# Swapping side chains on a minibinder for a CHRD domain

The target is a CHRD domain-containing protein from Algoriphagus: MKKLLLSLGVVALLSSCAEPESDTYTGRVLEFQLYKSSDYEFQGTLSVKEKIGGTLEMGIDLSGPSATVDYQFPAHLHFGTYELADAPIAYLLTPIDAKTLESVTEIGKLSDGSALDFEGMKTFEGHVKIHLANDGPDYQVILVAGNIGPSAQLGFNKDQMAVCGNSY

The starting design is a 73-residue minibinder: NEELMRLMMRYMQLMQQKQQLEQQRKQAKKSGSKKELKQVEQQIKRVQRRMKATLVRMEFKMQALEEERLAAQ

A model of the two together, with the target as the first chain:
């Protein structure tokens, strides 16, 4: 009878939908928007991928102008929403390569000593800002920003972000 | 273009600042002060990063002006 063959066929189809190429990732992923925050035409996404063992990997992919100079844009994860002027840095993300507009960060212990895992993302209140530079007047130029975690559902309003950078 | 002009002037000012710091680095080496040498070398690295950021901004502005020129054709 075809019931055993259908069961095997369904398992095979479900197995072919599984991601077999990665022994690194569980397959759980979140994605958040990073919004244009300066006169420079950047926007992007932050992905959160769960690794086997529970560690999170945050990938940032920007679209916008790319540089030919060897340079990196600082990227910071902050606690709280982007409206908080003095929100502490939760983690220093891998800077964005200005040529490829990408970075990948394995998330370790946050600055408050806590660990962030995939279940923690369901309640984590944070935001990301990507700066033009580490210091000086260009530090206040935010290329992109966005809330991550549940606060991402609030959307983005650049006028409510605690920034400078409208003078370009 | 005013913005490119401002960025070029900023870059030249940073070059002058770097040159002055390099002279201070020579003096710190003569005096043997490890603290002074470390501080000056950190300042040189900071100026170098700001020079690179200025080049990136100039490059982005030149790209934007070229896009405007092509869109006007």
């Amino acid at each position: 009878m075809k019931k055993l063959l259908l069961s095997l066929g369904v398992v095979a189809l479900l197995s072919s939908c599984a991601e077999p190429e990665s022994d690194t990732y569980t397959g759980r992923v979140l994605e958040f928007q990073l919004y244009k925050s300066s006169d420079y035409e950047f926007q992007g996404t932050l992905s959160v991928k769960e690794k086997i063992g529970g560690t999170l990997e945050m990938g940032i992919d920007l679209s916008g102008p790319s540089a030919t100079v060897d340079y990196q844009f600082p990227a910071h994860l902050h606690f709280g929403t982007y409206e908080l002027a003095d929100a502490p840095i939760a983690y220093l993300l891998t800077p964005i390569d200005a040529k490829t507009l990408e970075s990948v960060t394995e998330i370790g212990k946050l600055s408050d000593g806590s660990a962030l895992d995939f279940e923690g993302m369901k309640t984590f209140e944070g935001h990301v800002k990507i700066h033009l530079a580490n210091d000086g007047p260009d530090y206040q130029v935010i290329l992109v920003a966005g809330n991550i975690g549940p606060s991402a559902q609030l959307g983005f309003n650049k006028d409510q972000m605690a920034v400078c950078g409208n003078s370009y | 273009n005013e913005e490119l002009m401002r960025l070029m002037m900023r870059y030249m000012q940073l070059m002058q600042q770097k040159q002055q710091l390099e002279q201070q680095r020579k003096q710190a080496k003569k005096s043997g002060s490890k603290k002074e040498l470390k501080q000056v070398e950190q300042q040189i690295k900071r100026v170098q990063r700001r020079m690179k950021a200025t080049l990136v901004r100039m490059e982005f502005k030149m790209q934007a002006l070229e896009e405007e020129r092509l869109a006007a054709q």

The site is mostly loops: target Y40 and F42, the stretch from P65 to F73, and L132 to G136, with D138 in a helix. The binder meets it mainly through its second helix. All structures and outcomes here are computed, so every effect on binding is a prediction.

## R49Y/A53L/V56I/F60Y

What do larger nonpolar contacts offer? Binder R49 pairs with target D135, while A53, V56 and F60 cover a patch including target Y71 and F73. The variant ranks far lower, with no reliable pose to explain why.

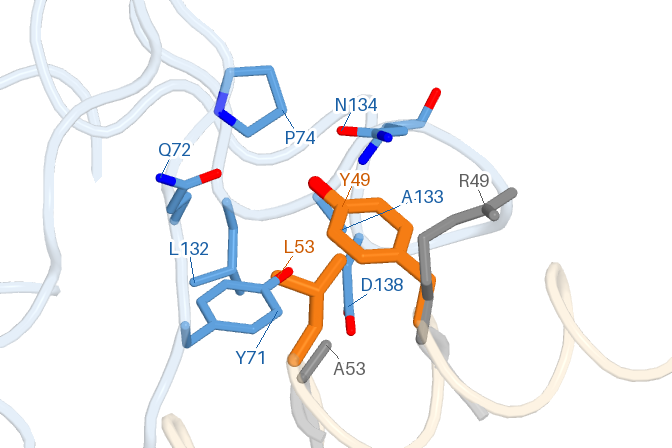
R49Y and A53L overlaid on the earlier pose near target Y71 and N134, with old side chains gray, new ones orange and the target blue. Only one of the repeated predictions is pictured each time, with dashes for its possible hydrogen bonds; a bond that most other predictions lack is treated as absent in the text.

## R46Y/R57N/F60D

Can aspartate stand in for a ring? Binder F60 packs against target Y40, F42 and F73, while R46 and R57 pair with target D135 and D138. Predicted affinity falls sharply, and placement becomes uncertain. Burying a charge among aromatics may contribute.

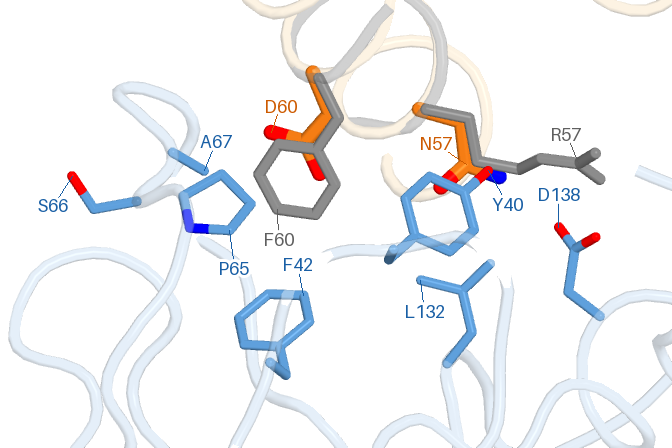
F60D and R57N overlaid on the earlier pose near target Y40, F42 and D138.

## R10Y/A53F/E59R

What about added rings and a reversed charge? Binder R10 pairs with target D138, A53 touches Y71, and E59 hydrogen-bonds to T68. The set is predicted to be very harmful, leaving no dependable pose. Arginine cannot accept hydrogen bonds as glutamate does, which may matter.

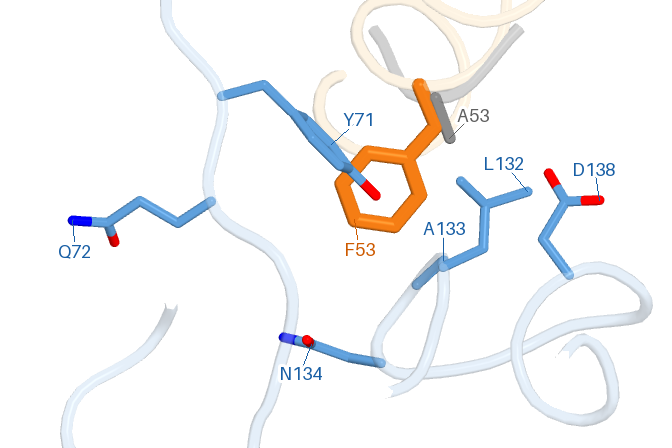
A53F overlaid on the earlier pose near target Y71 and L132.

## R50Y/K52S/F60H

Will a more polar ring serve at 60? Binder F60 sits among target aromatics, R50 pairs with D135, and K52 bonds to the D70 backbone. This variant ranks much lower. Without a trustworthy pose, the cause stays open.

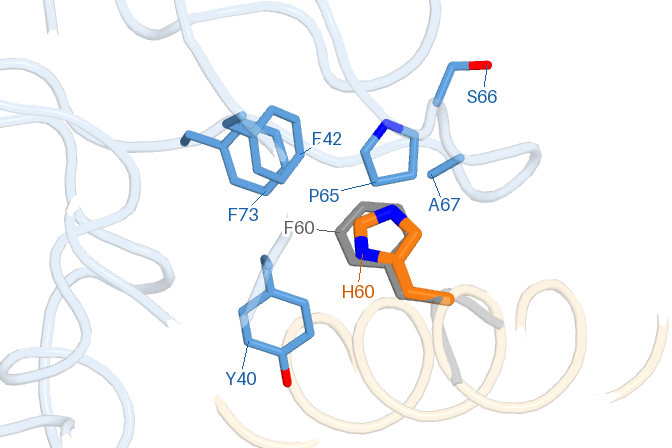
F60H overlaid on the earlier pose near target Y40, F42 and F73.

## V56W

Is there room for tryptophan? Binder V56 rests on target A67, Y71 and F73. The swap is predicted to be harmless, ranking about level, and is not kept. The ring reaches target Y40, F42, V69 and L132, but binder R10, K52 and R57 lose polar contacts, perhaps cancelling the gain.

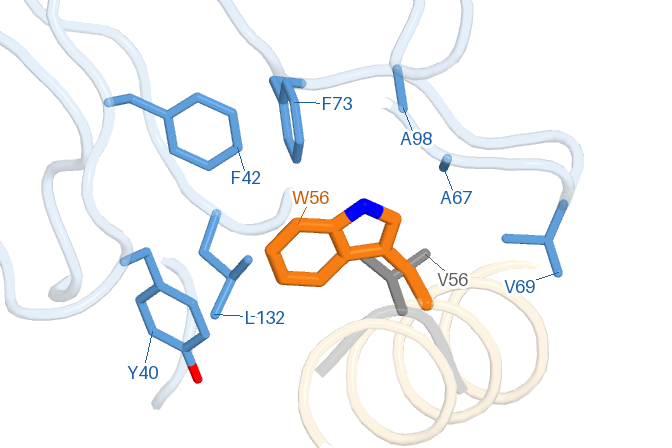
V56W beside target Y40, F42, F73 and L132.

## A53G/F60L/Q63K

What happens with less bulk at 53 and 60? Binder A53 touches target Y71, F60 covers the aromatic patch, and Q63 bonds to the S66 backbone. The modelled interaction gets far weaker, with no settled pose. Glycine may loosen the helix, and leucine may underfill the patch.

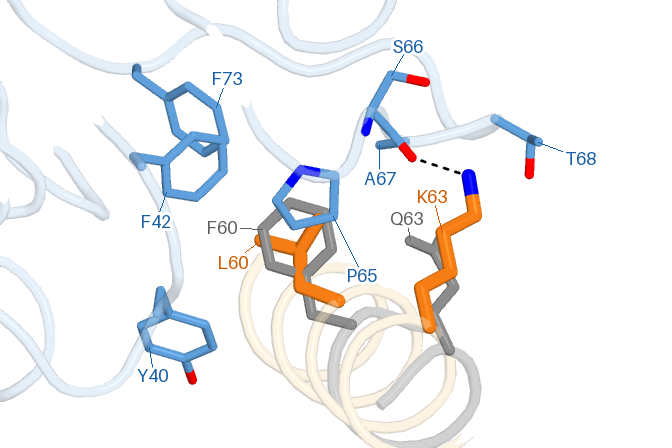
F60L and Q63K near target F42, S66 and F73.

## L55I/R57E/E59M/Q63V

Can the polar contacts be traded? Binder R57, E59 and Q63 engage target D138, T68 and S66 respectively, while L55 grazes V69. Predicted affinity falls steeply, and no convincing pose emerges. Lost hydrogen bonds and an acid facing D138 are plausible causes.

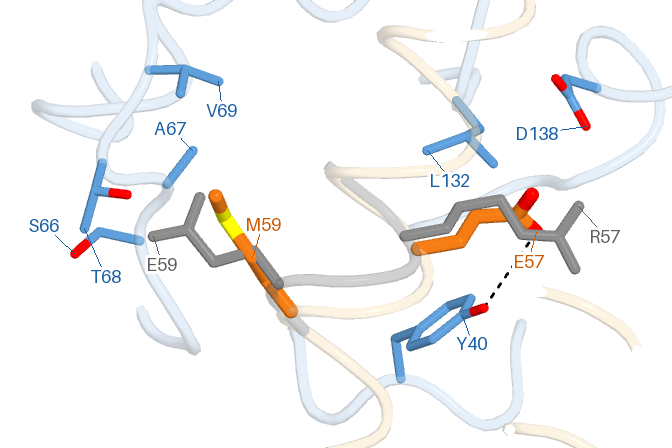
R57E and E59M near target T68 and D138.

## E59D

Does a shorter acid fit? Binder E59 packs on target A67 and T68, bonding to T68's side chain and backbone. E59D ranks higher and becomes the best design so far. Aspartate keeps those contacts and adds a hydrogen bond to the target's V69 backbone, while binder V56 now packs on V69. A closer fit to this loop may outweigh the polar contacts that binder R50 and K52 lose.

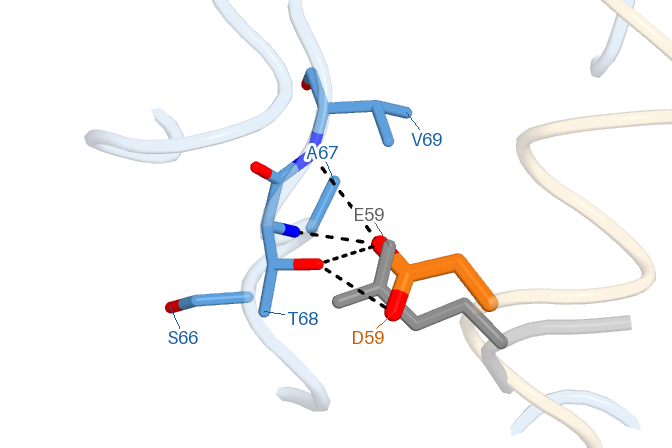
E59D beside target A67, T68 and V69.

## R49N/D59Y/F60L/Q63M

Could a ring work at 59 instead of 60? Binder D59 and Q63 bond to the target's S66–V69 loop, F60 covers the aromatics, and R49 pairs with D135. The combination is predicted to be very harmful. No pose is reliable, though lost loop bonds could contribute.

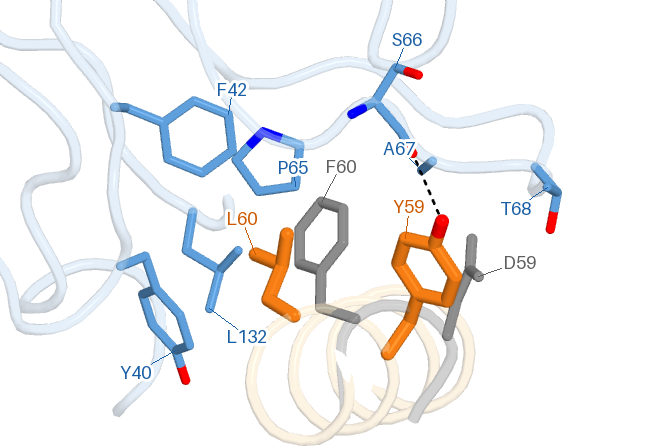
F60L and D59Y near target F42, T68 and Y40.

## R10L/D59Q/F60N/Q63T

How do amides fare at 59 and 60? Binder D59 holds target T68 and V69, F60 touches F42, Q63 bonds to S66, and R10 only brushes D138. The design ranks far lower and cannot be placed with confidence. Asparagine probably suits the nonpolar patch poorly.

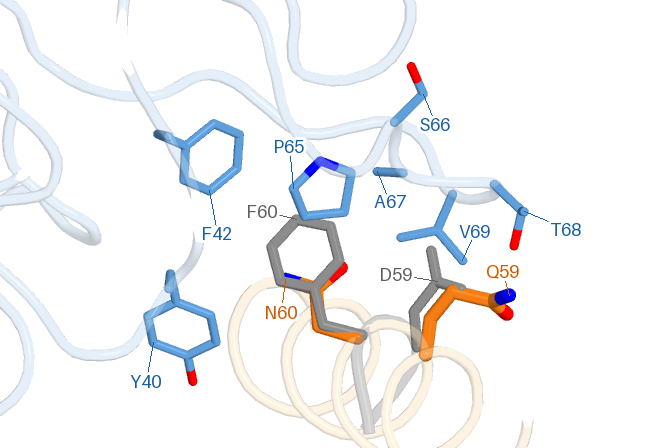
D59Q and F60N overlaid on the earlier pose near target F42 and T68.

## R10I/V56I/D59E/F60N

What if 59 stays acidic? Binder D59 bonds to target T68 and V69, V56 touches V69 and Y71, F60 covers the aromatics, and R10 skims D138. Predicted affinity again falls sharply, without a credible pose. Glutamate worked in the starting design, so suspicion falls on the other swaps, especially F60N.

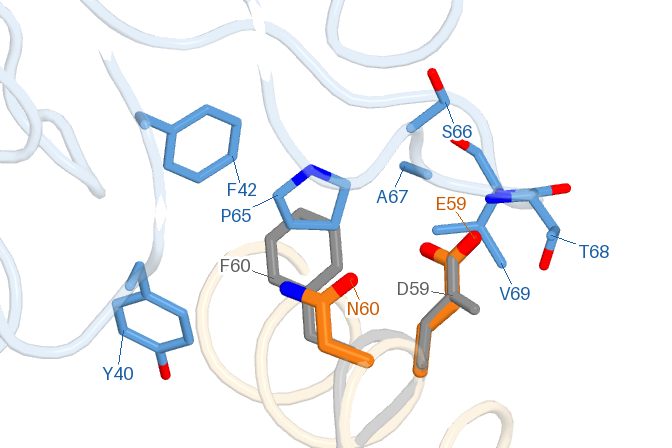
D59E and F60N overlaid on the earlier pose near target F42 and T68.

## E41R/R46I/A53L/D59E

Does leucine fit at 53 in this company? Binder A53 touches target Y71, D59 holds T68 and V69, R46 grazes D135, and E41 has no steady contact. The modelled interaction gets stronger, and all four swaps carry forward.

L53 spans target Y71, L132 and D138, plausibly filling space alanine left empty, though no swap is isolated. E59 keeps the T68 bonds but loses the V69 one, while R41 and I46 add little contact. Binder R50 regains target D135 as R49 shifts to N134.

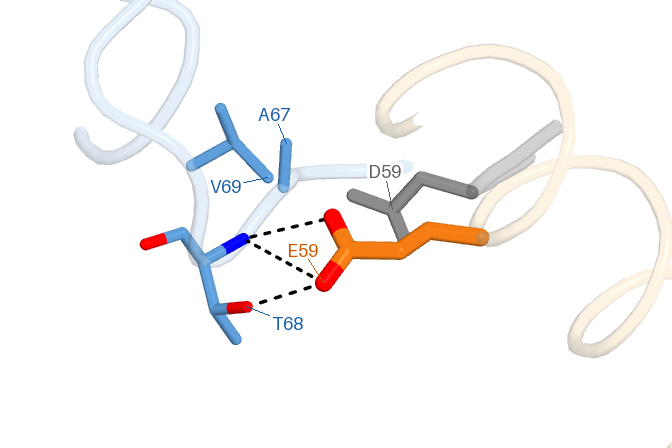
D59E beside target A67, T68 and V69.

## K52V

Does 52 need its lysine? Binder K52 now packs on target V69 and forms both a salt bridge and a backbone hydrogen bond with D70. The swap is predicted to be harmful. Valine touches only target Y71, and binder L55 and V56 lose V69, suggesting that lysine's reach and charge help hold this loop.

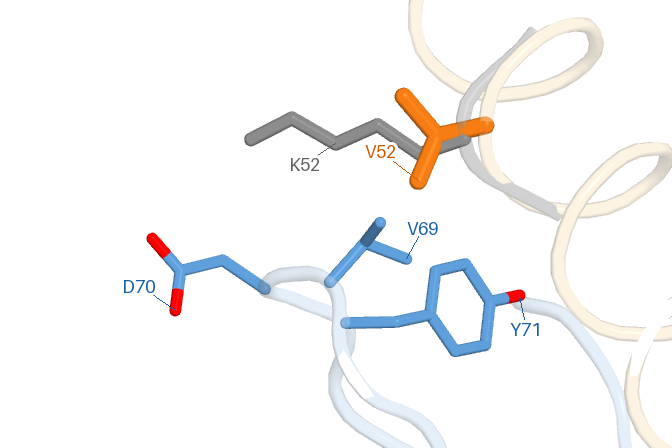
K52V beside target V69, D70 and Y71.

## R57F/F60W/K61E

What does more aromatic surface do? Binder R57 bonds to target Y40 and pairs with D138, F60 covers the patch around F42, and K61 has no lasting contact. Predicted affinity rises, making this the best design so far.

F57 packs on target Y40 and L132. W60 keeps the aromatic contacts, reaches L132 and hydrogen-bonds to the S66 backbone, while E61 stays clear. The two rings together probably repay the lost salt bridge, but their shares are unknown.

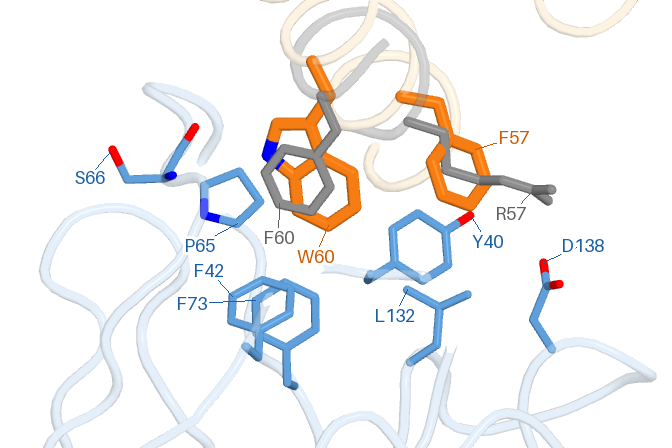
F60W and R57F beside target Y40, F42, S66 and L132.

## I46V/V56Q/Q63E

Can 56 turn polar? Binder V56 lies against target A67, V69 and Y71, Q63 bonds to S66, and I46 is at the fringe of D135. The variant ranks much lower. It docks differently, with V46 on target Q33 and Y35, and Q56 grazing L30. Disrupted packing or a lost S66 bond may disfavor the original site.

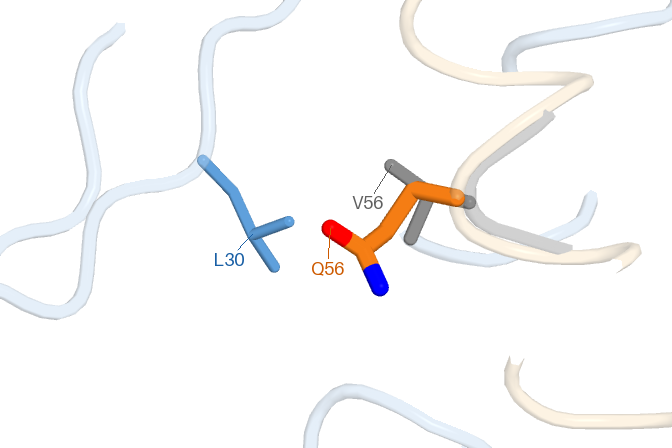
V56Q near target L30, with the two binders superimposed.

## R49E/R50L/K52M/E59M

How much do the charges matter? Binder R49 touches target N134, R50 pairs with D135, K52 with D70, and E59 bonds to T68. The modelled interaction gets far weaker, and the pose is unresolved. Removing several polar anchors at once is a likely cause.

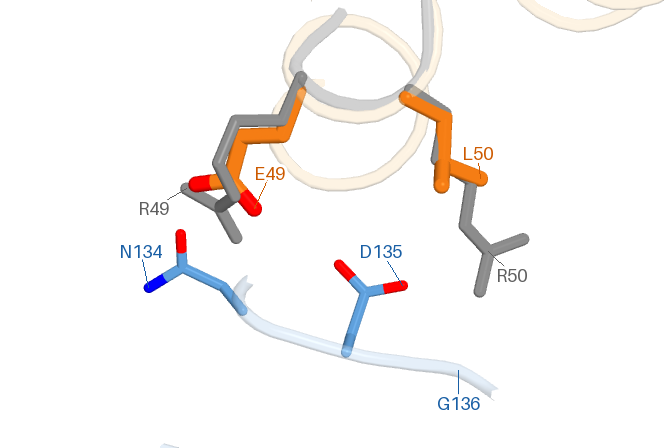
R50L and R49E overlaid on the earlier pose near target N134 and D135.

## L53M/L55Q/F57I/E59K

Can the packing be reshaped with lysine at 59? Binder L53 and F57 share target L132, L55 touches V69, and E59 bonds to T68. Predicted affinity falls a long way. With no firm pose, altered packing and charge reversal cannot be separated.

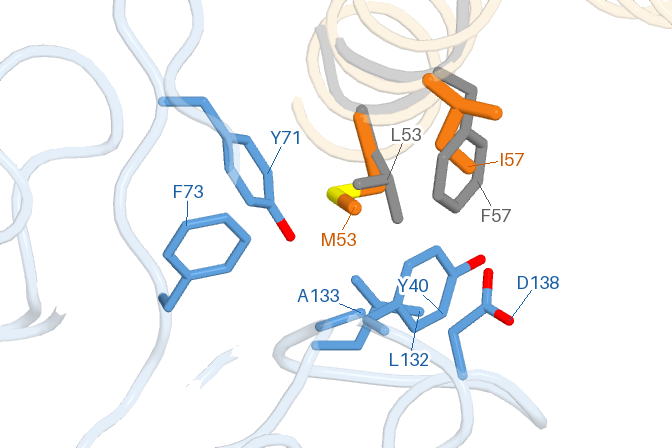
L53M and F57I overlaid on the earlier pose near target Y40, Y71 and L132.

## K52I/L53V/F57K

What if the positive charge moves from 52 to 57? Binder K52 holds target D70, L53 spans Y71, L132 and D138, and F57 covers Y40 and L132. The design ranks lower. K57 pairs with target D138, but I52 touches only Y71 and V53 loses D138. The new salt bridge apparently cannot replace the D70 bonds and ring packing.

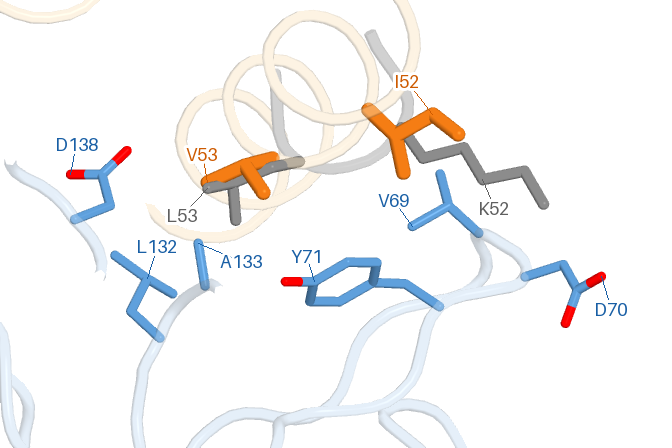
L53V and K52I beside target D70, Y71 and L132.

## The design with E41R/R46I/A53L/R57F/F60W/K61E

The best design overall comes from round 14 and ranks far higher than the start, with a confidently predicted interface: NEELMRLMMRYMQLMQQKQQLEQQRKQAKKSGSKKELKQVRQQIKIVQRRMKLTLVFMEWEMQALEEERLAAQ

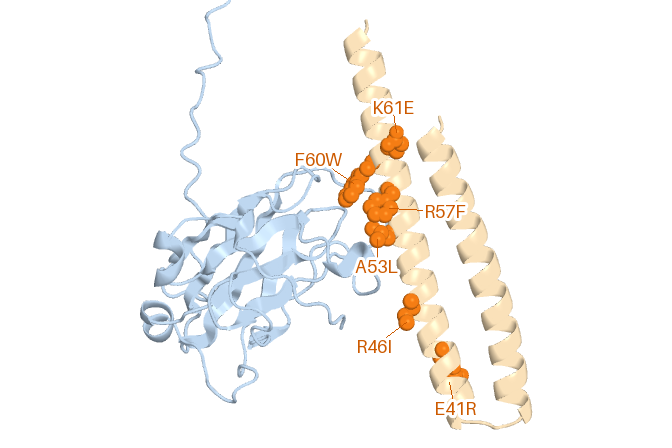
The final complex, with the target pale blue, the binder pale orange and side chains that differ from the start as orange spheres.

## What this target wants

The predictions favor a nonpolar core on the binder's second helix: leucine at 53, phenylalanine at 57 and tryptophan at 60, together covering target Y40, F42, Y71, F73 and L132. Valine suffices at 56, where tryptophan brings no net gain in the starting design.

Around that core, they favor lysine at 52 for target D70 and an acid at 59 for T68. Aspartate wins the direct comparison there, although the final design carries glutamate. Binder R50 against target D135 and Q63 against the S66 backbone complete the rim, though neither is tested alone.

Avoid short, branched side chains at 52, and be wary of removing the acid at 59, making 56 polar, or putting smaller or polar residues at 60. Only the first warning has a single swap behind it. The others come from combinations, which can hide a useful change: A53L appears in both a far lower-ranked variant and the final design.